# Swap by swap: a minibinder for a DUF7848 domain-containing protein

The target is a DUF7848 domain-containing protein from Streptomycetaceae.

Target sequence: MLQLGIDAPRPAGVRKLFRFLSWTVSVDRDREQVHLFLCEGEEEDGAKCGADSGEHSDFESTRGWTFEHIRERQDHRSFAHMSYTAWHMVPEREPE

Starting minibinder: QSKEEAMRQAPRLALRFFTLLVTGKKTVEEVEAEHDRFLAQQESEEVVAHGTIPFNAMLRFYRAREAQ

Predicted complex (target, then binder):
Amino acid sequence: MLQLGIDAPRPAGVRKLFRFLSWTVSVDRDREQVHLFLCEGEEEDGAKCGADSGEHSDFESTRGWTFEHIRERQDHRSFAHMSYTAWHMVPEREPE
Amino acid sequence: QSKEEAMRQAPRLALRFFTLLVTGKKTVEEVEAEHDRFLAQQESEEVVAHGTIPFNAMLRFYRAREAQ
Repeated sequence: MLQLGIDAPRPAGVRKLFRFLSWTVSVDRDREQVHLFLCEGEEEDGAKCGADSGEHSDFESTRGWTFEHIRERQDHRSFAHMSYTAWHMVPEREPE
Repeated sequence: QSKEEAMRQAPRLALRFFTLLVTGKKTVEEVEAEHDRFLAQQESEEVVAHGTIPFNAMLRFYRAREAQ
């Protein structure tokens, strides 16, 4: 992007004297993840199956539902996985 | 309901509403009404604002999927 009002960019070495917070993005452990598997299979009449695993915080148990579902509907082999994971920026005191 | 529980519920509801839309079990108008009722139960401005974010993201994805 064009740097307006500046005849030349400043060298990176000049910026190491600039004080600002350092940031790290991390999963927010205070907020649970949510997982859901949805069957994308159709019935013989074209109606959507619509079965799903329910919303769970544990991925593996949520994925486990797909194996239970295929035992009931052996022709329903396509699934979607949807999830929510909250993240946050964590400031550090000062960079060295 | 507590602020912490309401913040936990919002993404769960968004995923649930998405499944109801894509399977044809509910209309956009119906899920919007349900979401409005959820927000009306909240007393915290922070919960209302943050609860709207996952819902709006869900609708955006649903409409993109519908357009294909």

Every structure and outcome here is a computer prediction, not a laboratory measurement.

## R8H + L15M

Here's what R8H + L15M does to this binder: it lowers predicted affinity. In helix 1, arginine becomes a mostly neutral histidine and leucine a more flexible methionine. Neither the starting design nor this variant has a reliable position on the target, so contacts can't explain the drop. The start remains the parent sequence, the best design so far.

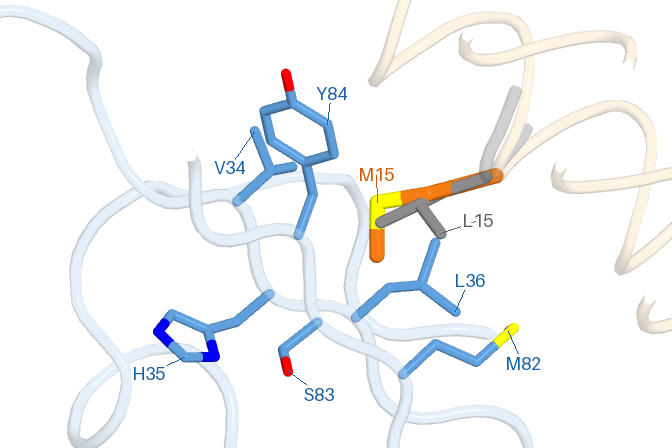
L15M near target Val34, His35, Leu36 and Met82, with the old side chain gray, the new one orange and target residues blue. Dashes in these pictures mark polar contacts in a single prediction; only those that persist from model to model count as bonds in the text.

## P11A + L15V

With P11A + L15V, the binder is predicted to hold the target less tightly. Alanine generally suits a helix better than proline, while valine suits it less well than leucine. The binding geometry is still uncertain, and neither swap is kept.

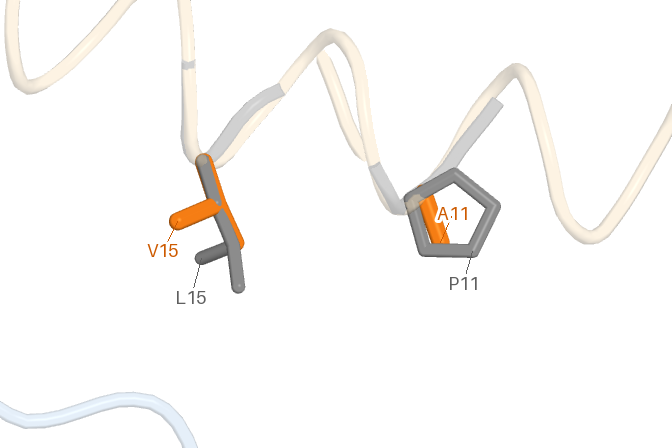
P11A and L15V, with the old binder overlaid on the new pose and no target residue close enough to draw.

## R12Q

Per the model, R12Q probably impairs recognition of the target. Glutamine keeps this helix 1 position polar but removes its positive charge. That hints that the charge is useful, though no dependable pose identifies a partner. Arg12 stays.

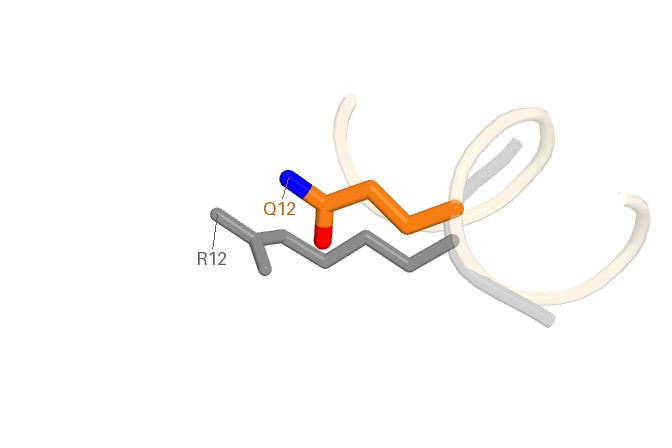
R12Q, with the old binder overlaid on the new pose and no target residue in range.

## P11A + R16L

P11A + R16L lowers the computed affinity. Helix 1 loses its proline and trades a positive side chain for a hydrophobic one. There is again no trustworthy interface to inspect, and the parent sequence stands.

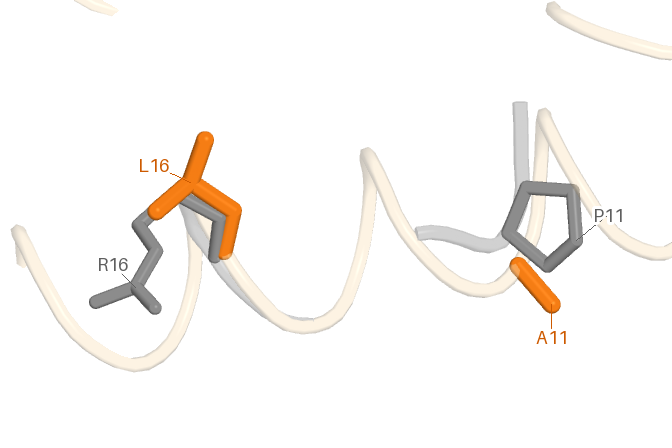
P11A and R16L, with the old binder superimposed on the new pose and no target residue nearby.

## F17Y + T23S

With F17Y + T23S, the modelled binder appears to bind less tightly. These helix 1 swaps add a hydroxyl at position 17 and remove a methyl at 23. The binder's placement remains too uncertain to say why that hurts, and both are dropped.

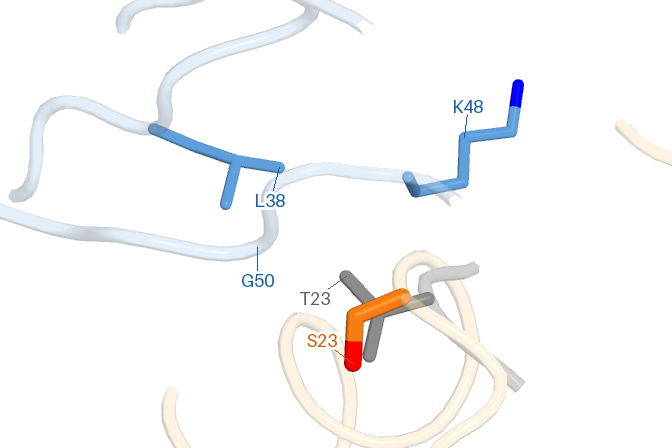
T23S near target Leu38, Lys48 and Gly50.

## T19A + G24D

Per the model, T19A + G24D probably enhances recognition, and this variant becomes the parent sequence. The binder now has a credible pose. Its Ala19, in helix 1, rests against Leu38 on a target strand, while Asp24, in the following loop, grazes target Lys48.

A small nonpolar residue may fit the strand better than threonine, and an acid complements the nearby lysine. Either swap could be responsible.

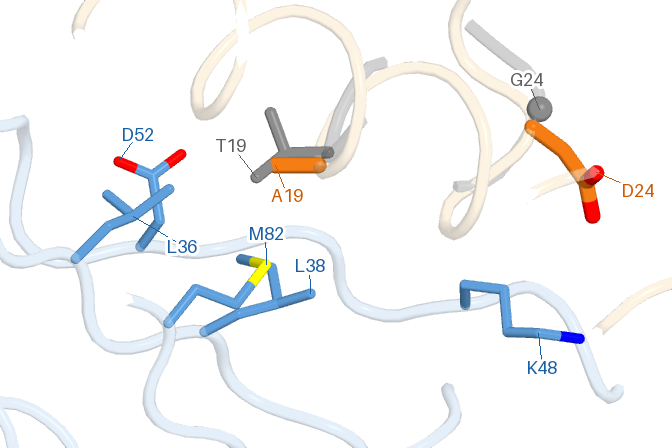
T19A and G24D with target Leu36, Leu38, Lys48, Asp52 and Met82.

## P54L + F61Y

Here's what P54L + F61Y does: it raises predicted affinity. In binder helix 3, Pro54 only brushes the target's strand residue Tyr84, whereas Leu54 packs against it. Position 61 has no lasting target contact with either ring, and binder Pro11 gains a contact with target Val34.

Leucine plausibly offers both more hydrophobic surface and a more regular helix, though its effect isn't isolated. Both swaps carry forward.

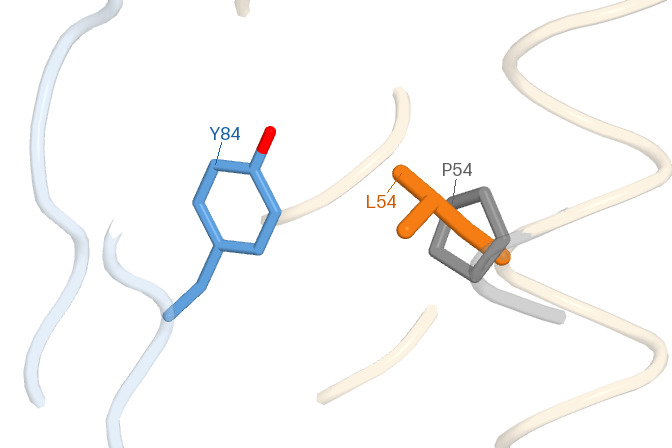
P54L beside target Tyr84.

## R8A + R12K + A19T

With R8A + R12K + A19T, the binder is expected to bind less tightly. Its Arg12 forms a salt bridge with target Glu32, lies against Val34 and Glu55, and hydrogen-bonds to the Glu55 backbone. Lys12 keeps all but the hydrogen bond, and binder Arg16 also loses its packing against Glu55. Position 8 skims Glu32 either way.

Binder Thr19 adds contact with target Leu36, and Thr23 with Lys48, yet the variant is dropped. Arginine's forked tip may serve two partners better than lysine's single amine can, but the other swaps could contribute too.

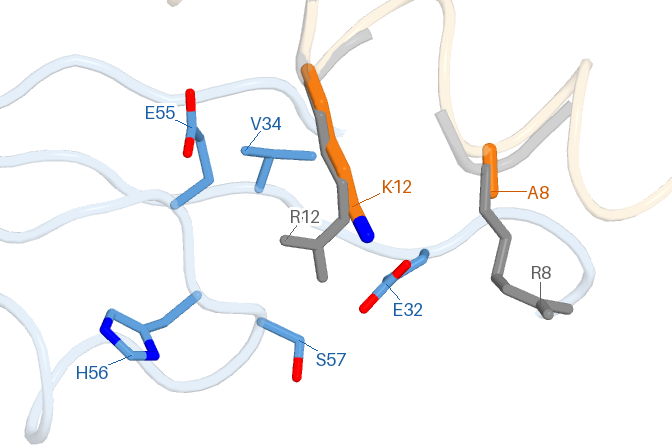
R8A and R12K with target Glu32, Val34, Glu55, His56 and Ser57.

## V22W + T23S

The model suggests that V22W + T23S improves recognition. At the end of binder helix 1, Val22 hardly reaches target Leu38 and Lys48. Trp22 lies against Glu40 and makes a backbone hydrogen bond to Lys48. Binder Ser23 keeps threonine's contact with target Gly50, although positions 19 and 23 both stop packing against Leu38.

The large indole may help reach the target's loops, with serine perhaps making room. Both swaps join the parent sequence.

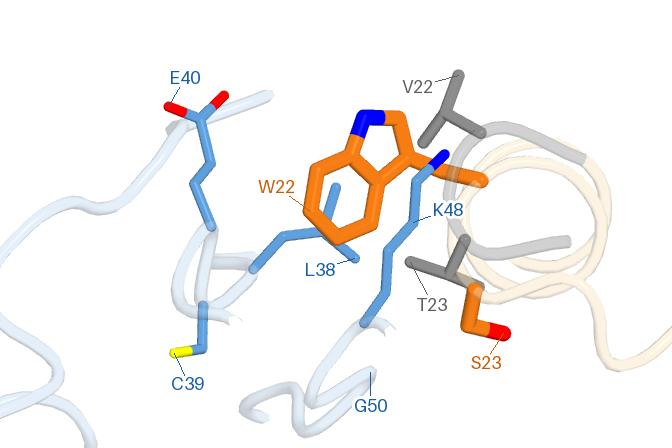
V22W and T23S with target Leu38, Glu40, Lys48 and Gly50.

## R8H + D24M + L54M

R8H + D24M + L54M sharply lowers predicted affinity. In the parent sequence, Arg8 and Asp24 lightly touch the oppositely charged target residues Glu32 and Lys48, while Leu54 meets Tyr84. The variant can't be placed reliably and is discarded. Even loose charge pairs may help orient a binder, although the change at 54 could share the blame.

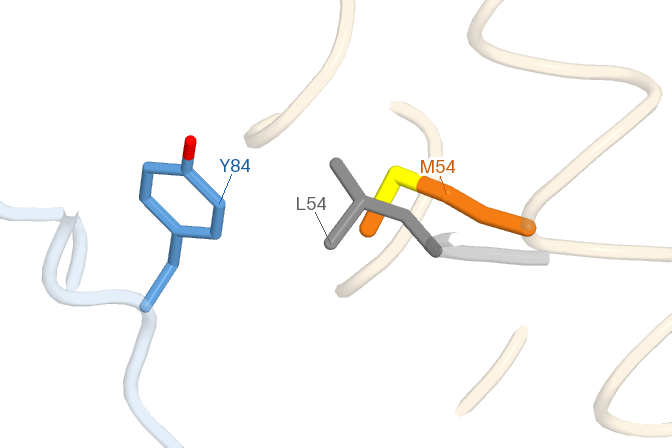
L54M beside target Tyr84.

## W22V + L54M

With W22V + L54M, the binder's computed grip weakens. Val22 gives up tryptophan's contact with target Glu40 and the backbone hydrogen bond to Lys48. Binder Ser23 also loses its packing against target Gly50, and binder Glu46 its salt bridge to Arg31.

Met54 still meets target Tyr84, so the smaller side chain at 22 seems the likelier cause. The parent sequence is unchanged.

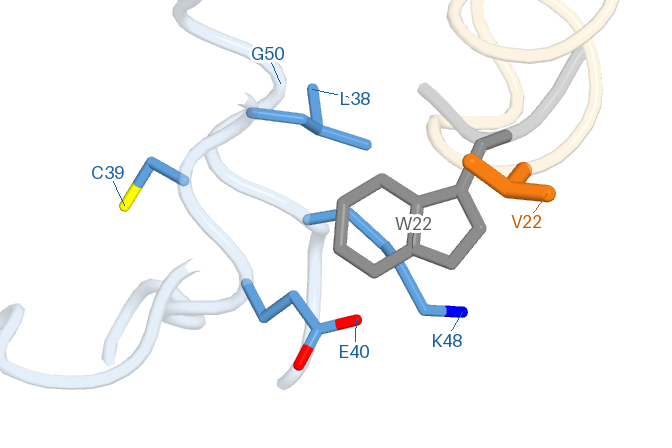
W22V with target Leu38, Glu40, Lys48 and Gly50.

## A19M + L54Y

Per the model, A19M + L54Y probably impairs recognition severely. Binder Ala19 and Leu54 sit against the target's strand residues Leu36 and Tyr84, respectively, and with both enlarged, no convincing pose remains. Crowding at either site is a reasonable guess. Neither swap is kept.

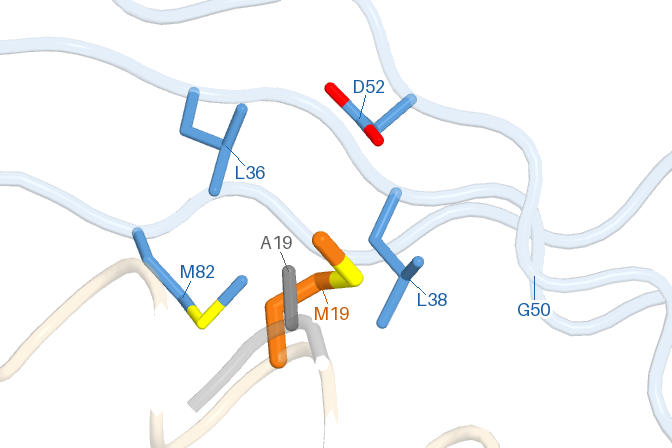
A19M among target Leu36, Leu38, Gly50, Asp52 and Met82.

## I53E

Here's what I53E does to this binder: it raises modelled affinity, and it carries forward. Neither isoleucine nor glutamate at this helix 3 position touches the target consistently. Elsewhere, binder Trp22 gains a hydrogen bond to target Glu40 and Asp24 settles against Lys48, while Ser23 eases away from Gly50.

The benefit seems indirect, perhaps through the binder's charge or the way its helices sit together.

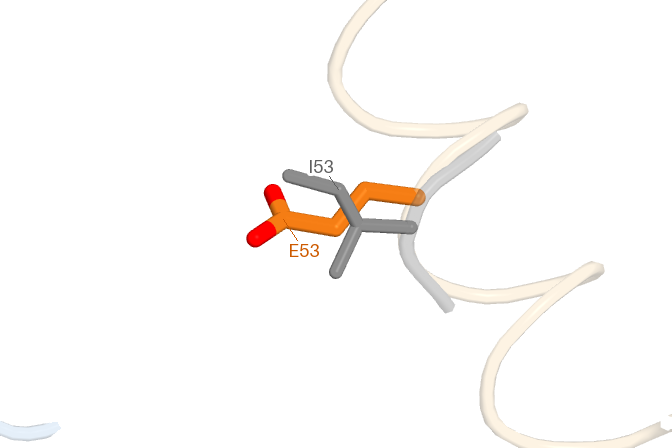
I53E, with no target residue close enough to draw.

## F18A + H35A + H50E

With F18A + H35A + H50E, the binder is predicted to bind more tightly. In helix 3, His50's hydrogen bond to target Arg31 becomes a salt bridge from Glu50. Binder Ala18 still touches target Met82 without phenylalanine's ring, and position 35, in helix 2, stays off the interface.

Binder Trp22 gains contact with Met82 but loses its hydrogen bond to Glu40. Binder Leu15 shifts from target Leu36 to the target's own His35, Ala19 settles onto Leu36, and Pro11 leaves Val34.

The new charge pair may help, and shrinking residue 18 may give Trp22 access to Met82. All three swaps enter the parent sequence, their individual effects unresolved.

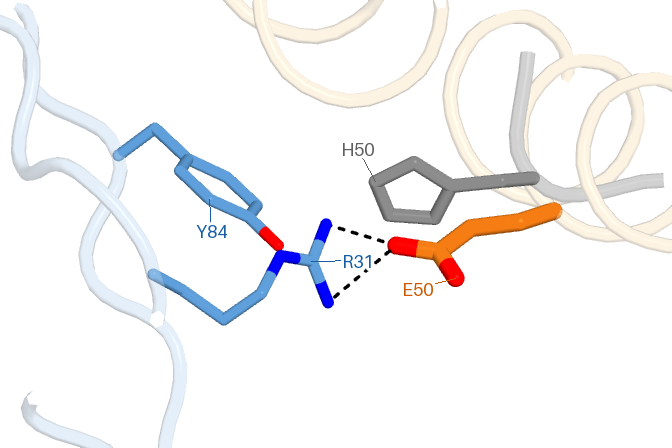
H50E with target Arg31 and Tyr84.

## R8K + P11I + L54V

The model indicates that R8K + P11I + L54V greatly weakens recognition. By now binder Arg8 forms a salt bridge with target Glu32, which Lys8 only grazes. Val54 loses leucine's contact with target Tyr84. Ile11 keeps proline's contact with that ring and adds Val34.

Binder Lys25 gains a hydrogen bond to the target's Lys48 backbone, but Leu15 comes off Met82. Shorter reach at 8 and 54 may outweigh the additions, and the variant is set aside.

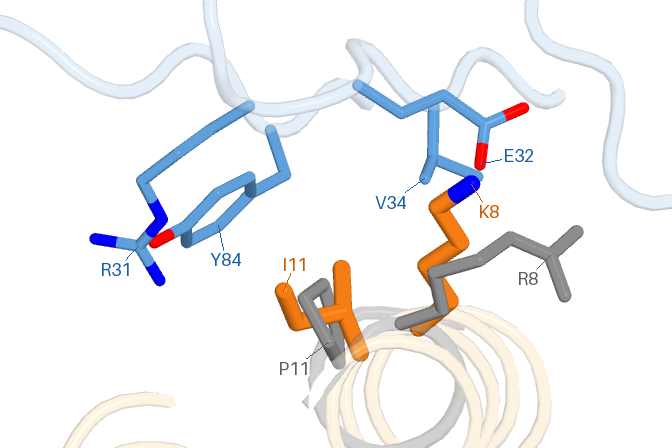
R8K and P11I with target Arg31, Glu32, Val34 and Tyr84.

## M7E + W22V

M7E + W22V causes a large drop in expected affinity. In helix 1, Glu7 presses against target Arg31, which Met7 only brushes. Val22 retains contact with target Leu38 and Met82 but loses the backbone hydrogen bond to Lys48, while binder Lys25 picks one up.

Salt bridges vanish between binder Arg8 and target Glu32, and between binder Arg65 and target Glu40. Tryptophan may help seat the whole binder, or the new acid may disturb neighboring Arg8. Both swaps are rejected.

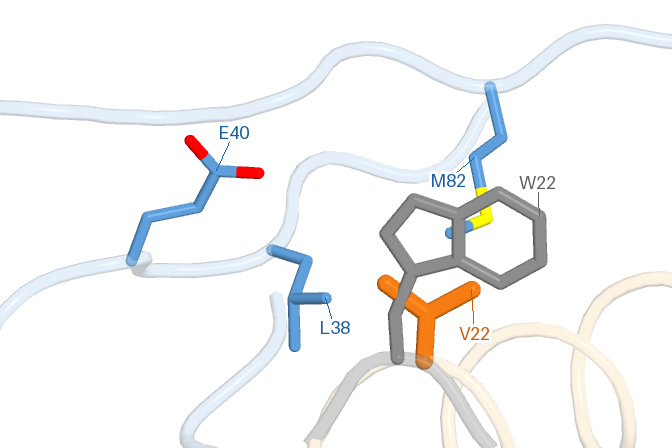
W22V with target Leu38, Glu40 and Met82.

## R16N + S23W + K25L

With R16N + S23W + K25L, the binder appears in the model to bind far less tightly. In the parent sequence, Arg16 forms salt bridges with target Asp52 and Glu55, Ser23 skims Leu38, Lys48 and Gly50, and Lys25 hydrogen-bonds to the Gly50 backbone.

Asparagine lacks the charge, leucine's side chain can't donate a hydrogen bond, and tryptophan may crowd the target loop. Any of these could explain why the variant has no reliable pose. It is dropped.

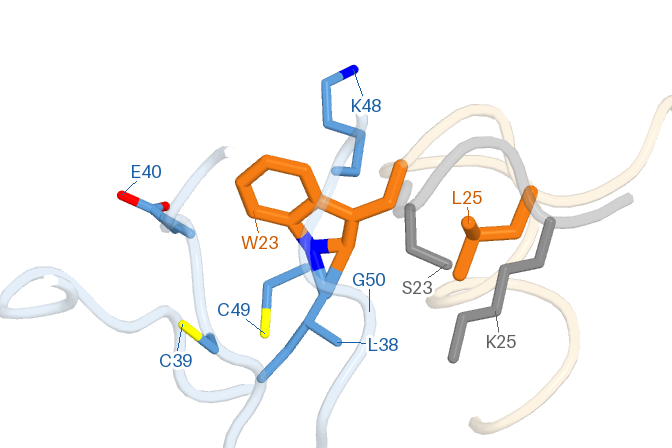
S23W and K25L with target Leu38, Glu40, Lys48 and Gly50.

## R12Y + R16P

Per the model, R12Y + R16P probably does severe harm to recognition. It removes the arginines that tie helix 1 to target Glu32, Asp52 and Glu55, and the binder's placement becomes uncertain. Lost charge pairing is a likely cause, and proline may also distort the helix. The parent sequence stands.

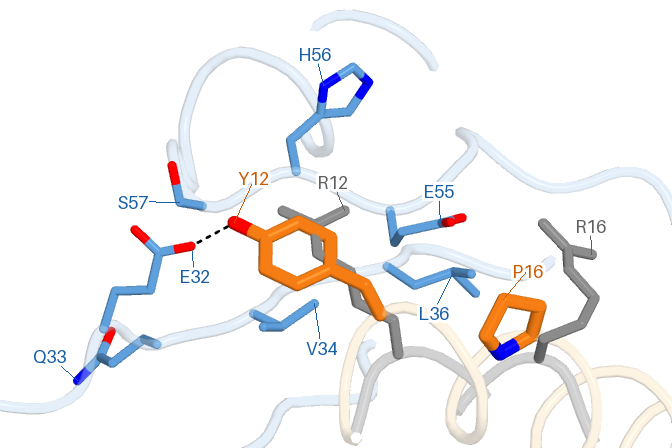
R12Y and R16P with target Glu32, Val34, Leu36 and Glu55.

## The resulting design

The best design is the variant made by F18A + H35A + H50E, which also inherits T19A + G24D, P54L + F61Y, V22W + T23S and I53E. It is predicted to bind far better than the start, with a confidently modelled interface.

Final sequence: QSKEEAMRQAPRLALRFAALLWSDKKTVEEVEAEADRFLAQQESEEVVAEGTELFNAMLRYYRAREAQ

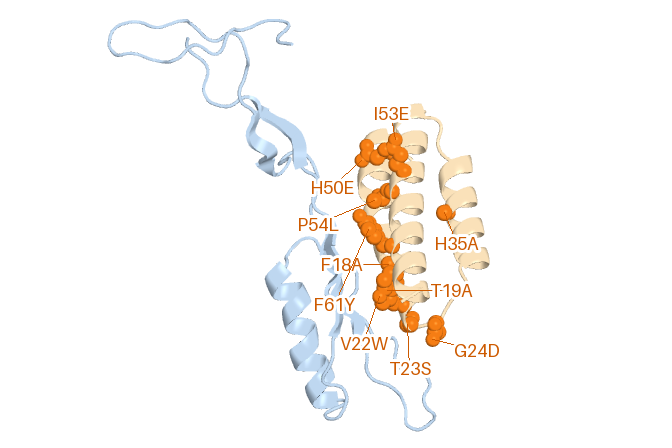
The whole final complex, with the target pale blue, the binder pale orange and side chains that differ from the start as orange spheres.

## What this target wants from a binder

The predictions favor a helix laid against the target's strands, with matching charges facing the surrounding loops. Binder Arg8 and Arg12 pair with target Glu32, Arg16 with Asp52 and Glu55, and Arg65 with Glu40. The binder's acids Asp24 and Glu50 meet target Lys48 and Arg31, while its Lys25 hydrogen-bonds to the Gly50 backbone.

Among the nonpolar contacts, size seems to matter. The favored binder has Leu15 over target Val34, His35, Met82 and Ser83, small alanines at 18 and 19 against Met82 and Leu36, and a large Trp22 across Leu38 and Met82. Its Pro11 and Leu54 share target Tyr84. Away from the interface, glutamate is preferred to isoleucine at binder position 53.

The predictions argue against replacing the helix 1 arginines, even with lysine, shrinking Trp22, adding bulk at 19 or 23, or exchanging Leu54 for methionine, tyrosine or valine. Most of these warnings come from combined swaps, so they are firmer for the combinations than for any single residue.